# Antibody substitutions against an Ada metal-binding domain

The target is an Ada DNA repair metal-binding domain-containing protein from Hyphomicrobiales, and the sequence may cover just one domain of it.

Target sequence: MSKSPANLHRALDEAACWQAVQTRDKTADGQFWYGVRTTGVFCRPHCPSRPARRENVTFHATRAEAIEAGYRPCKRCKPDDERR

The binder is an antibody Fv, made of heavy chain (HC) and light chain (LC) variable domains.

Starting design: VH: QVQLVQSGAEVKKPGASVKVSCETSGYIFTDSGSSWVRQAPGHGLEWMGWIFPIDGDTNYAQKLQGRVTMTTDTSTSTAYMELRSLRSDDTAVYYCARSRDQSLNMAYWGQGTLVTVSS VL: DIQMTQSPSSVSASVGDRVTITCRASQGIKFFLAWFQHKPGKAPKLLIYAADTLQSGVPSRFSGSGSGTDFTLTISSLQPEDFATYYCQQTSGKTGTFGQGTRLEIK

Here is the predicted structure of the unmutated complex.
């Protein structure tokens, strides 16, 4: 049987993603991005902004998915900036 | 306490320009963006665009592209909206609005600036 | 740009009534929807953002619901101070388009 599109096998472990956000884990950079429902922005895992409550956070495997979901790039962590 | 104080009312002729200011106090100016909204008499609210002071990023309503410029001065915590080539249908109350965070949620509003365009 | 269509254009109601105002987006905007109250001579007031989140200081008689393209503002029991014009606004992506407004008048 044909597999789902490639993006489906990139399903994220949300508990691990949330822990990376809570600890501002820089090693998670580029592994996922997170959207904040209440501010409408998406961020890198190590963003210096205080995270919202877990219930307002969504995780995204790519920047494109976050943008398509309607989020704007955070101005603090600049998740749309490819420089390292 | 967050306050947004706008410049005073203006009367302009068609073809002129207007620049409305919006000074923020009680909050860190670079933590959020400024949105601009206007309301012509007898009409609803019209979104004009936004600017983020931290990097100067802007986005304008399509119908205003080419006529509007939004800028900021971080040393005075002031956002500006300039509308050029004024027409009589640009007569409106112009508002600035801001959030405490990077959202575009318009939680705090200036008092409004009446701009009248008449010959 | 995304178009926002409100209905009804106006509604007459009495103090104590339950009022529902709807807003329809021309394309899916998920939960990126805000509601505002606007009275003549005053700045607009944010009531609800993210479709259903009540802004601080707004009475609990106001509520929002919906997602995707269809959204509703409900006032569960009208008070005299609620007579105003109400606007929805999409906040998806990079724009902030308003609906045309719904005028709520005293009967």
């Amino acid at each position: 049987m044909s597999k789902s599109p490639a993006n489906l096998h990139r399903a994220l472990d949300e508990a691990a993603c949330w822990q990376a956000v809570q600890t501002r884990d820089k090693t998670a950079d580029g592994q996922f991005w997170y959207g904040v429902r209440t501010t409408g922005v998406f961020c890198r895992p190590h963003c210096p902004s205080r995270p919202a409550r877990r219930e307002n956070v969504t995780f995204h495997a790519t920047r494109a998915e976050a943008i398509e979901a309607g989020y704007r790039p955070c101005k603090r962590c600049k998740p749309d900036d490819e420089r390292r | 306490q967050v306050q947004l104080v706008q410049s005073g009312a203006e009367v302009k002729k068609p073809g002129a320009s207007v620049k409305v200011s919006c000074e923020t106090s009680g909050y860190i100016f670079t933590d959020s963006g400024s949105s601009w909204v206007r309301q012509a008499p007898g009409h609803g609210l019209e979104w004009m665009g936004w600017i983020f002071p931290i990097d100067g990023d802007t986005n304008y309503a399509q119908k205003l592209q080419g006529r509007v410029t939004m800028t900021t001065d971080t040393s005075t915590s002031t956002a500006y909206m300039e509308l050029r080539s004024l027409r009589s249908d640009d007569t409106a109350v112009y508002y600035c609005a801001r959030s405490r965070d990077q959202s575009l949620n318009m939680a705090y509003w200036g008092q409004g600036t009446l701009v009248t365009v008449s010959s | 740009d995304i178009q926002m269509t409100q209905s009804p254009s106006s509604v007459s109601a009495s103090v104590g009534d339950r009022v529902t105002i709807t807003c329809r987006a021309s394309q899916g905007i998920k939960f990126f929807l805000a509601w505002f109250q606007h009275k003549p001579g005053k700045a607009p007031k944010l009531l609800i953002y993210a479709a259903d989140t009540l802004q601080s200081g707004v009475p609990s008689r106001f509520s929002g619901s919906g997602s995707g393209t269809d959204f509703t503002l409900t006032i569960s029991s009208l008070q005299p101070e609620d007579f105003a014009t109400y606007y929805c606004q999409q906040t998806s992506g990079k724009t902030g388009t308003f609906g045309q407004g719904t005028r709520l008048e005293i009967k």

The site is mostly loops, notably the target's Arg37 to Thr39 and the stretch from Gly70 to Arg76, and it is rich in positive charge. Residues are numbered sequentially along each chain, and those labelled HC or LC belong to the antibody. All structures and outcomes here are computed, not measured, so any effect on binding may be mistaken. Each step modifies the incumbent, the best design so far, and is judged against it.

## Step 1: HC Gln102Glu

Q: What does HC Gln102Glu, in CDR-H3, do?

A: It is predicted to improve binding. The glutamine lies against target Cys74 and Lys75 and hydrogen-bonds to the Lys75 backbone. Glutamate trades these for packing on target Thr39, Val41 and Arg76, keeping a backbone hydrogen bond to Arg72, while HC Asp101 eases away from Thr39. A negative charge plausibly suits these basic surroundings. The substitution is carried forward.

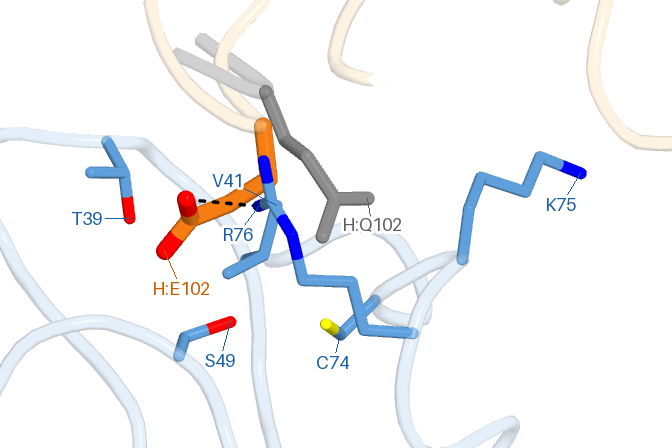
HC Gln102Glu, with the old side chain gray, the new one orange, and target residues including Thr39, Val41, Lys75 and Arg76 blue. Only one of the repeated predictions is pictured each time, with dashes for its possible hydrogen bonds; the text follows the consensus of the predictions, so the two can differ.

## Step 2: LC Lys94Arg

Q: How does LC Lys94Arg, in CDR-L3, fare?

A: This is expected to hurt. The lysine only grazes target Arg72, and arginine finds no lasting contact. A bulkier cation may sit less easily near Arg72, though the contacts say little. Lysine stays.

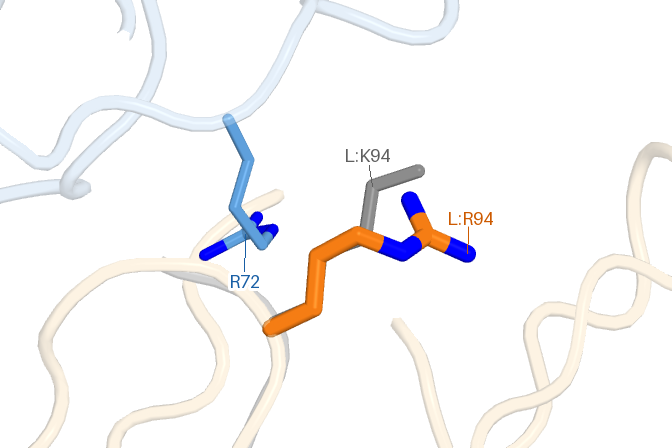
LC Lys94Arg with target Arg72.

## Step 3: HC Asp101Ala

Q: What follows from HC Asp101Ala, in CDR-H3?

A: A large predicted loss, so the incumbent stands. Both residues merely brush target Thr39, and the contacts do not explain the result. Aspartate may help shape the loop or offset the site's positive charge.

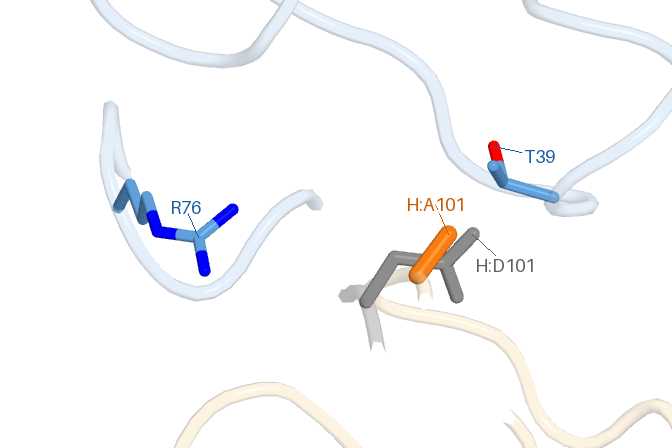
HC Asp101Ala with target Thr39 and Arg76.

## Step 4: HC Asp57Ser

Q: What is the effect of HC Asp57Ser, in CDR-H2?

A: The variant is far less likely to bind, by the model, and is dropped. Aspartate forms a salt bridge with target Lys75, which neutral serine cannot do. The antibody can no longer be placed reliably, suggesting that this charge pair helps anchor it.

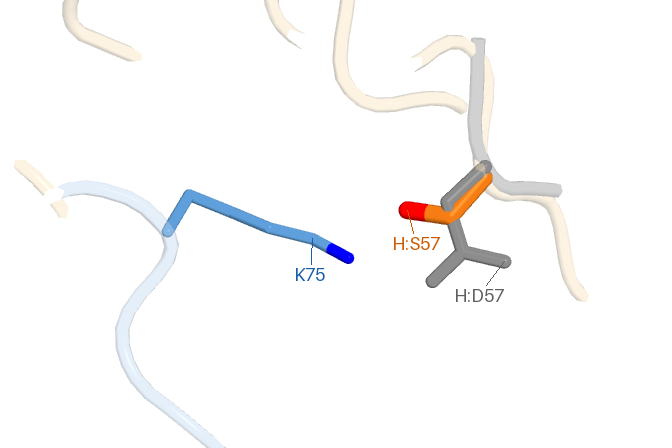
HC Asp57Ser overlaid on the incumbent's pose, with target Lys75.

## Step 5: HC Phe52Met, HC Asp55Val and LC Phe31Ile

Q: How do HC Phe52Met and HC Asp55Val in CDR-H2 combine with LC Phe31Ile in CDR-L1?

A: They are predicted to impair binding severely and are discarded. In the incumbent, HC Phe52 rests on target Arg72 and Lys75, HC Asp55 forms a salt bridge with Lys75, and LC Phe31 lies against target Arg37 and Tyr71. Two rings and a charge vanish together and the pose becomes uncertain, so no single substitution can be blamed.

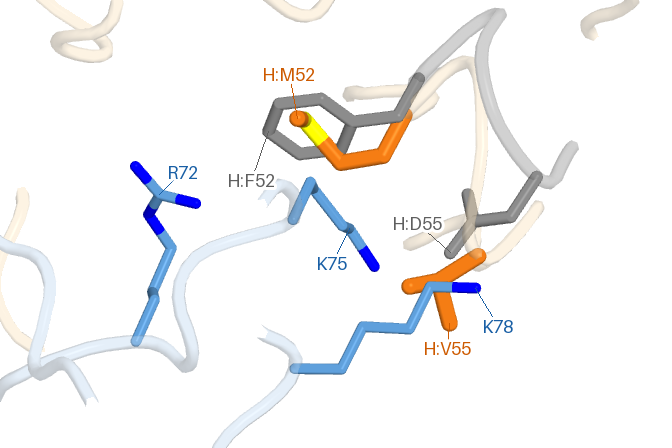
HC Asp55Val and HC Phe52Met overlaid on the incumbent's pose, with target Arg72, Lys75 and Lys78.

## Step 6: HC Asp31Tyr

Q: What happens with HC Asp31Tyr, in CDR-H1?

A: It is expected to help. Aspartate holds target Arg76 through a salt bridge and a backbone hydrogen bond. Tyrosine gives these up and packs against both Lys75 and Arg76. Lysine and arginine have long hydrocarbon stems, and covering them with a ring may be worth more than an exposed charge pair. This design becomes the incumbent.

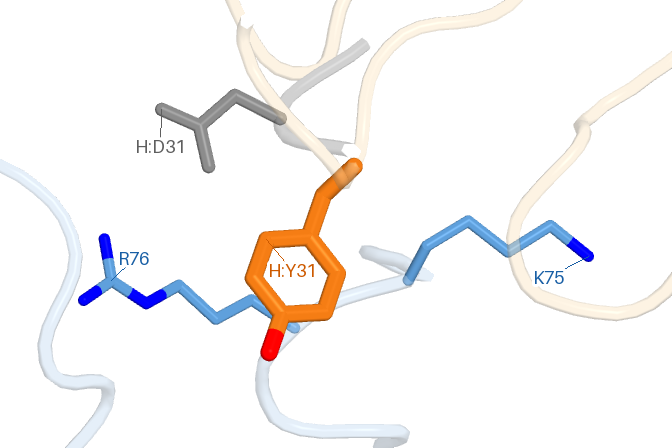
HC Asp31Tyr with target Lys75 and Arg76.

## Step 7: HC Asp101Glu

Q: What does HC Asp101Glu do in CDR-H3?

A: The result is a predicted loss, so aspartate remains. Glutamate skims target Thr39, as aspartate does, and also Arg50, but neighbouring HC Glu102 loses its backbone hydrogen bond to target Arg72. Since alanine fares badly too, the loop may need both the charge and the short reach of aspartate.

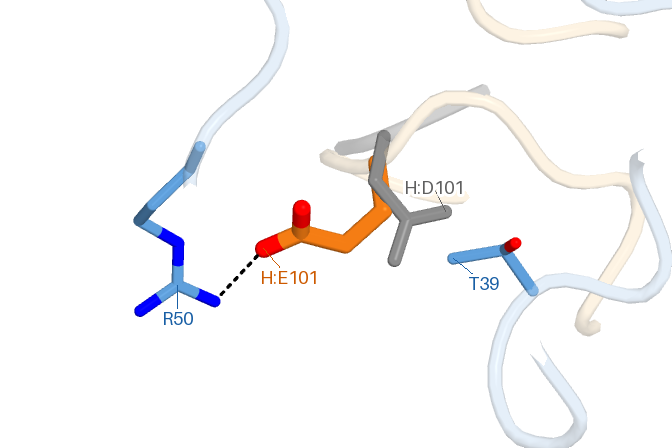
HC Asp101Glu with target Thr39 and Arg50.

## Step 8: LC Gly93Leu

Q: How does LC Gly93Leu, in CDR-L3, turn out?

A: It is expected to hurt badly and is set aside. The glycine's backbone hydrogen-bonds to that of target Gly70, whereas leucine yields no dependable binding geometry. Such a close approach probably leaves little room for a large side chain.

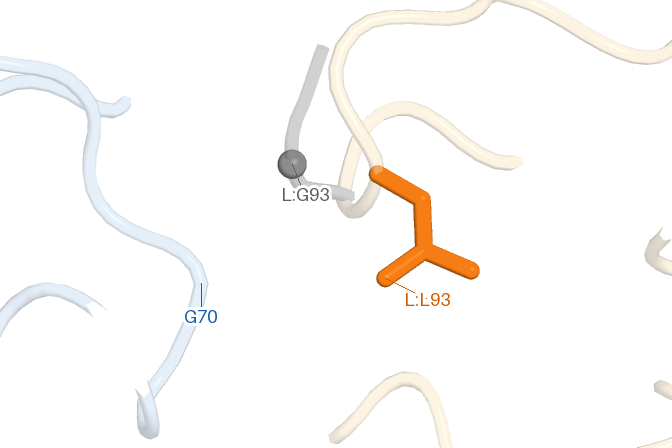
LC Gly93Leu with target Gly70.

## Step 9: HC Phe29Leu, HC Tyr31Phe and LC Phe31Val

Q: What comes of HC Phe29Leu and HC Tyr31Phe in CDR-H1, with LC Phe31Val in CDR-L1?

A: A large predicted loss leaves the incumbent in place. HC Phe29 has only a glancing contact with target Arg76, HC Tyr31 covers Lys75 and Arg76, and LC Phe31 covers Arg37 and Tyr71. The variant sheds two rings and a hydroxyl and has no trustworthy pose. Reduced packing could be responsible, but the three effects cannot be separated.

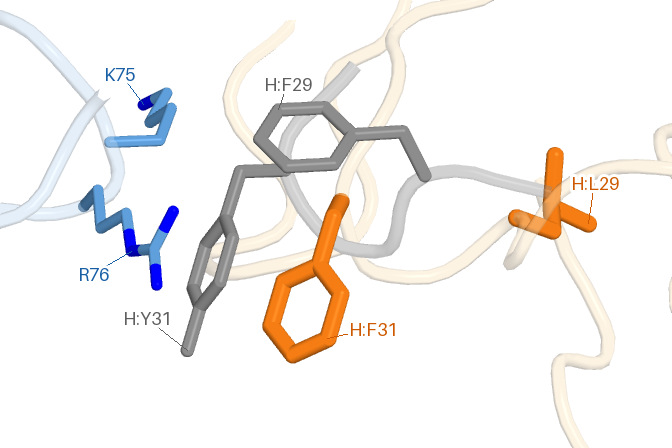
HC Tyr31Phe and HC Phe29Leu overlaid on the incumbent's pose, with target Lys75 and Arg76.

## Step 10: HC Asp55Glu

Q: What does HC Asp55Glu, in CDR-H2, bring?

A: It is predicted to impair binding sharply and is not kept. Aspartate both packs against target Lys75 and pairs with its charge. Glutamate is equally charged but one carbon longer, and the model cannot settle on a complex. The carboxylate's exact position appears to matter.

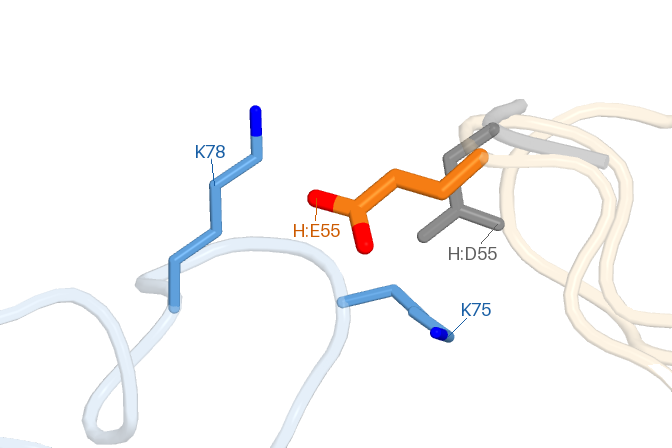
HC Asp55Glu overlaid on the incumbent's pose, with target Lys75 and Lys78.

## Step 11: HC Leu104Ser, LC Phe31Gly and LC Phe32Tyr

Q: What about HC Leu104Ser in CDR-H3, with LC Phe31Gly and LC Phe32Tyr in CDR-L1?

A: This design is much less likely to bind, by the model, and is rejected. HC Leu104 leans on target Arg72, while the two LC rings span Arg37 and Ala69 to Tyr71. Serine and glycine remove hydrophobic surface, and tyrosine adds a hydroxyl. Any of these might explain why the pose is now unresolved.

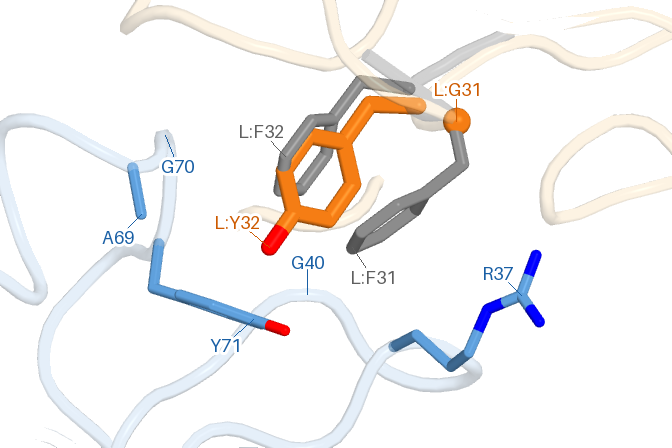
LC Phe32Tyr and LC Phe31Gly overlaid on the incumbent's pose, with target residues including Arg37, Ala69, Gly70 and Tyr71.

## Step 12: HC Ile54Val, HC Glu102Arg and LC Phe31Val

Q: How do HC Ile54Val in CDR-H2, HC Glu102Arg in CDR-H3 and LC Phe31Val in CDR-L1 fare?

A: They are expected to hurt greatly, and the incumbent holds. HC Ile54 touches target Lys75, and HC Glu102 now packs on Val41 and hydrogen-bonds to Ser49 and, through backbone, to Arg72. The variant has no convincing placement. Charge reversal at a basic site is one suspect, but the valines also trim packing surface, including the LC ring on target Arg37 and Tyr71.

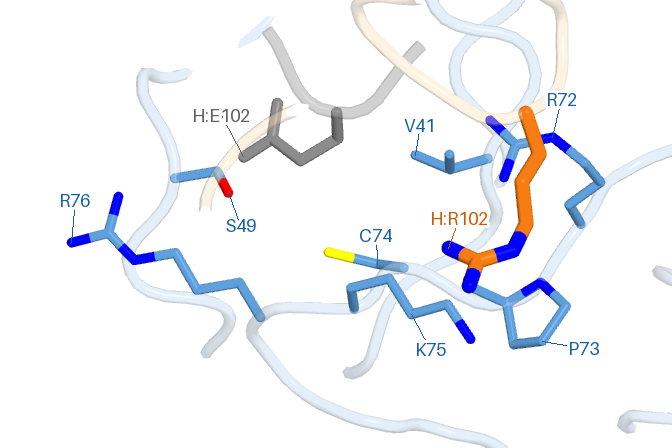
HC Glu102Arg overlaid on the incumbent's pose, with target residues including Val41, Ser49, Arg72 and Arg76.

## Step 13: HC Phe52Leu

Q: What does HC Phe52Leu do in CDR-H2?

A: It gives a large predicted loss, so phenylalanine stays. The ring reaches both target Arg72 and Lys75, while leucine reaches only Lys75, and LC Phe32 also slips off target Ala69. A broad aromatic face seems necessary to span the two basic side chains.

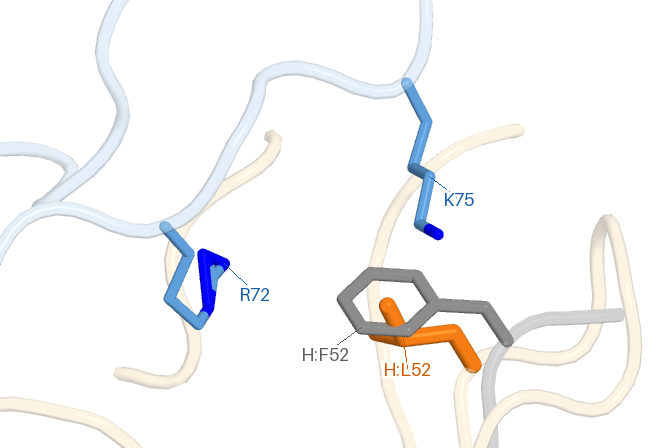
HC Phe52Leu with target Arg72 and Lys75.

## Step 14: HC Ser103Pro

Q: How does HC Ser103Pro, in CDR-H3, perform?

A: It is predicted to impair binding heavily and is dropped. Serine nestles against target Thr39, but with proline no clear pose emerges. Proline restricts the backbone and removes its amide hydrogen, which may distort a loop needing a close fit.

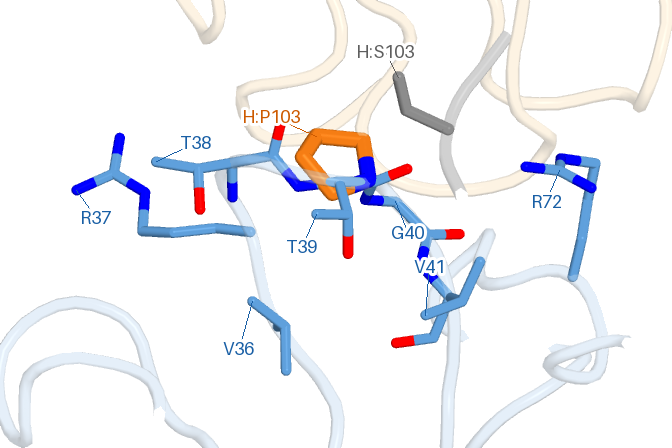
HC Ser103Pro overlaid on the incumbent's pose, with target Val36 to Val41 and Arg72.

## Step 15: HC Ser103Tyr, HC Leu104Tyr and LC Tyr49Asn

Q: What results from HC Ser103Tyr and HC Leu104Tyr in CDR-H3, with LC Tyr49Asn in the framework?

A: Binding is far less likely, by the model, and none is adopted. The original residues pack on target Thr39, Arg72 and Thr38, respectively, and the variant's placement is doubtful. The new rings may crowd CDR-H3, or asparagine may leave Thr38 uncovered.

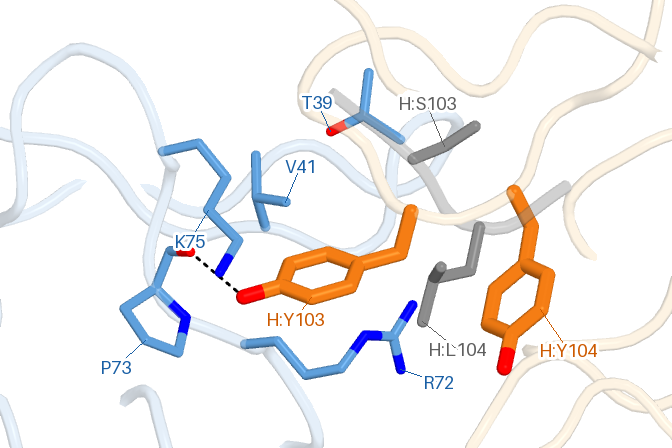
HC Ser103Tyr and HC Leu104Tyr with target residues including Thr39, Val41 and Arg72.

## Step 16: HC Thr30Asp, HC Arg100Lys and LC Lys30Arg

Q: What follows from HC Thr30Asp in CDR-H1, HC Arg100Lys in CDR-H3 and LC Lys30Arg in CDR-L1?

A: A predicted gain, and all three are carried forward. Neither HC position contacts the target consistently, before or after. The LC arginine keeps lysine's packing on target Ala69 and adds a hydrogen bond to its backbone. That bond could contribute, as could the added negative charge, but no substitution can be credited alone.

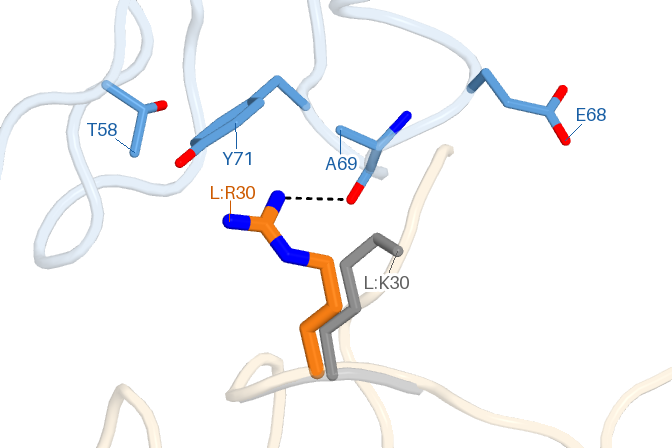
LC Lys30Arg with target Thr58, Glu68, Ala69 and Tyr71.

## What this target wants

The overall best design carries HC Thr30Asp, Asp31Tyr, Arg100Lys and Gln102Glu, plus LC Lys30Arg. Its interface is modelled with confidence, and it is predicted to bind far better than the start.

Final design: VH: QVQLVQSGAEVKKPGASVKVSCETSGYIFDYSGSSWVRQAPGHGLEWMGWIFPIDGDTNYAQKLQGRVTMTTDTSTSTAYMELRSLRSDDTAVYYCARSKDESLNMAYWGQGTLVTVSS VL: DIQMTQSPSSVSASVGDRVTITCRASQGIRFFLAWFQHKPGKAPKLLIYAADTLQSGVPSRFSGSGSGTDFTLTISSLQPEDFATYYCQQTSGKTGTFGQGTRLEIK

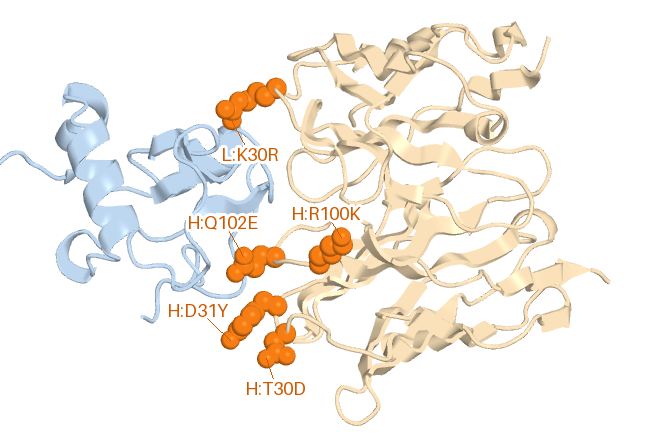
The whole final complex, with the target pale blue, the binder pale orange and side chains that differ from the start as orange spheres.

Around target Lys75, the predictions favor short acids at HC 55 and 57, with HC Ile54 alongside. They favor aromatic rings over the basic side chains: HC Phe52 across Arg72 and Lys75, and HC Tyr31 across Lys75 and Arg76. In CDR-H3 they prefer HC Asp101, Glu102 and Ser103, while HC Leu104 packs on target Arg72 and HC Asn105 hydrogen-bonds to the Thr38 backbone.

On the light chain, they favor glycine at LC 93, against target Gly70. LC Arg30, Phe31, Phe32 and Tyr49 cover target Ala69 to Tyr71, Arg37 and Thr38, although they are changed only in combinations. LC Ala50 and Asp52, never varied, hold target Arg37 through a backbone hydrogen bond and a salt bridge.

The predictions argue against neutralizing or lengthening the aspartates at HC 55, 57 and 101 in the ways tried, and against leucine at HC 52 or LC 93, proline at HC 103 and arginine at LC 94. Even substitutions that preserve charge can carry a predicted cost here, so shape deserves as much attention as charge.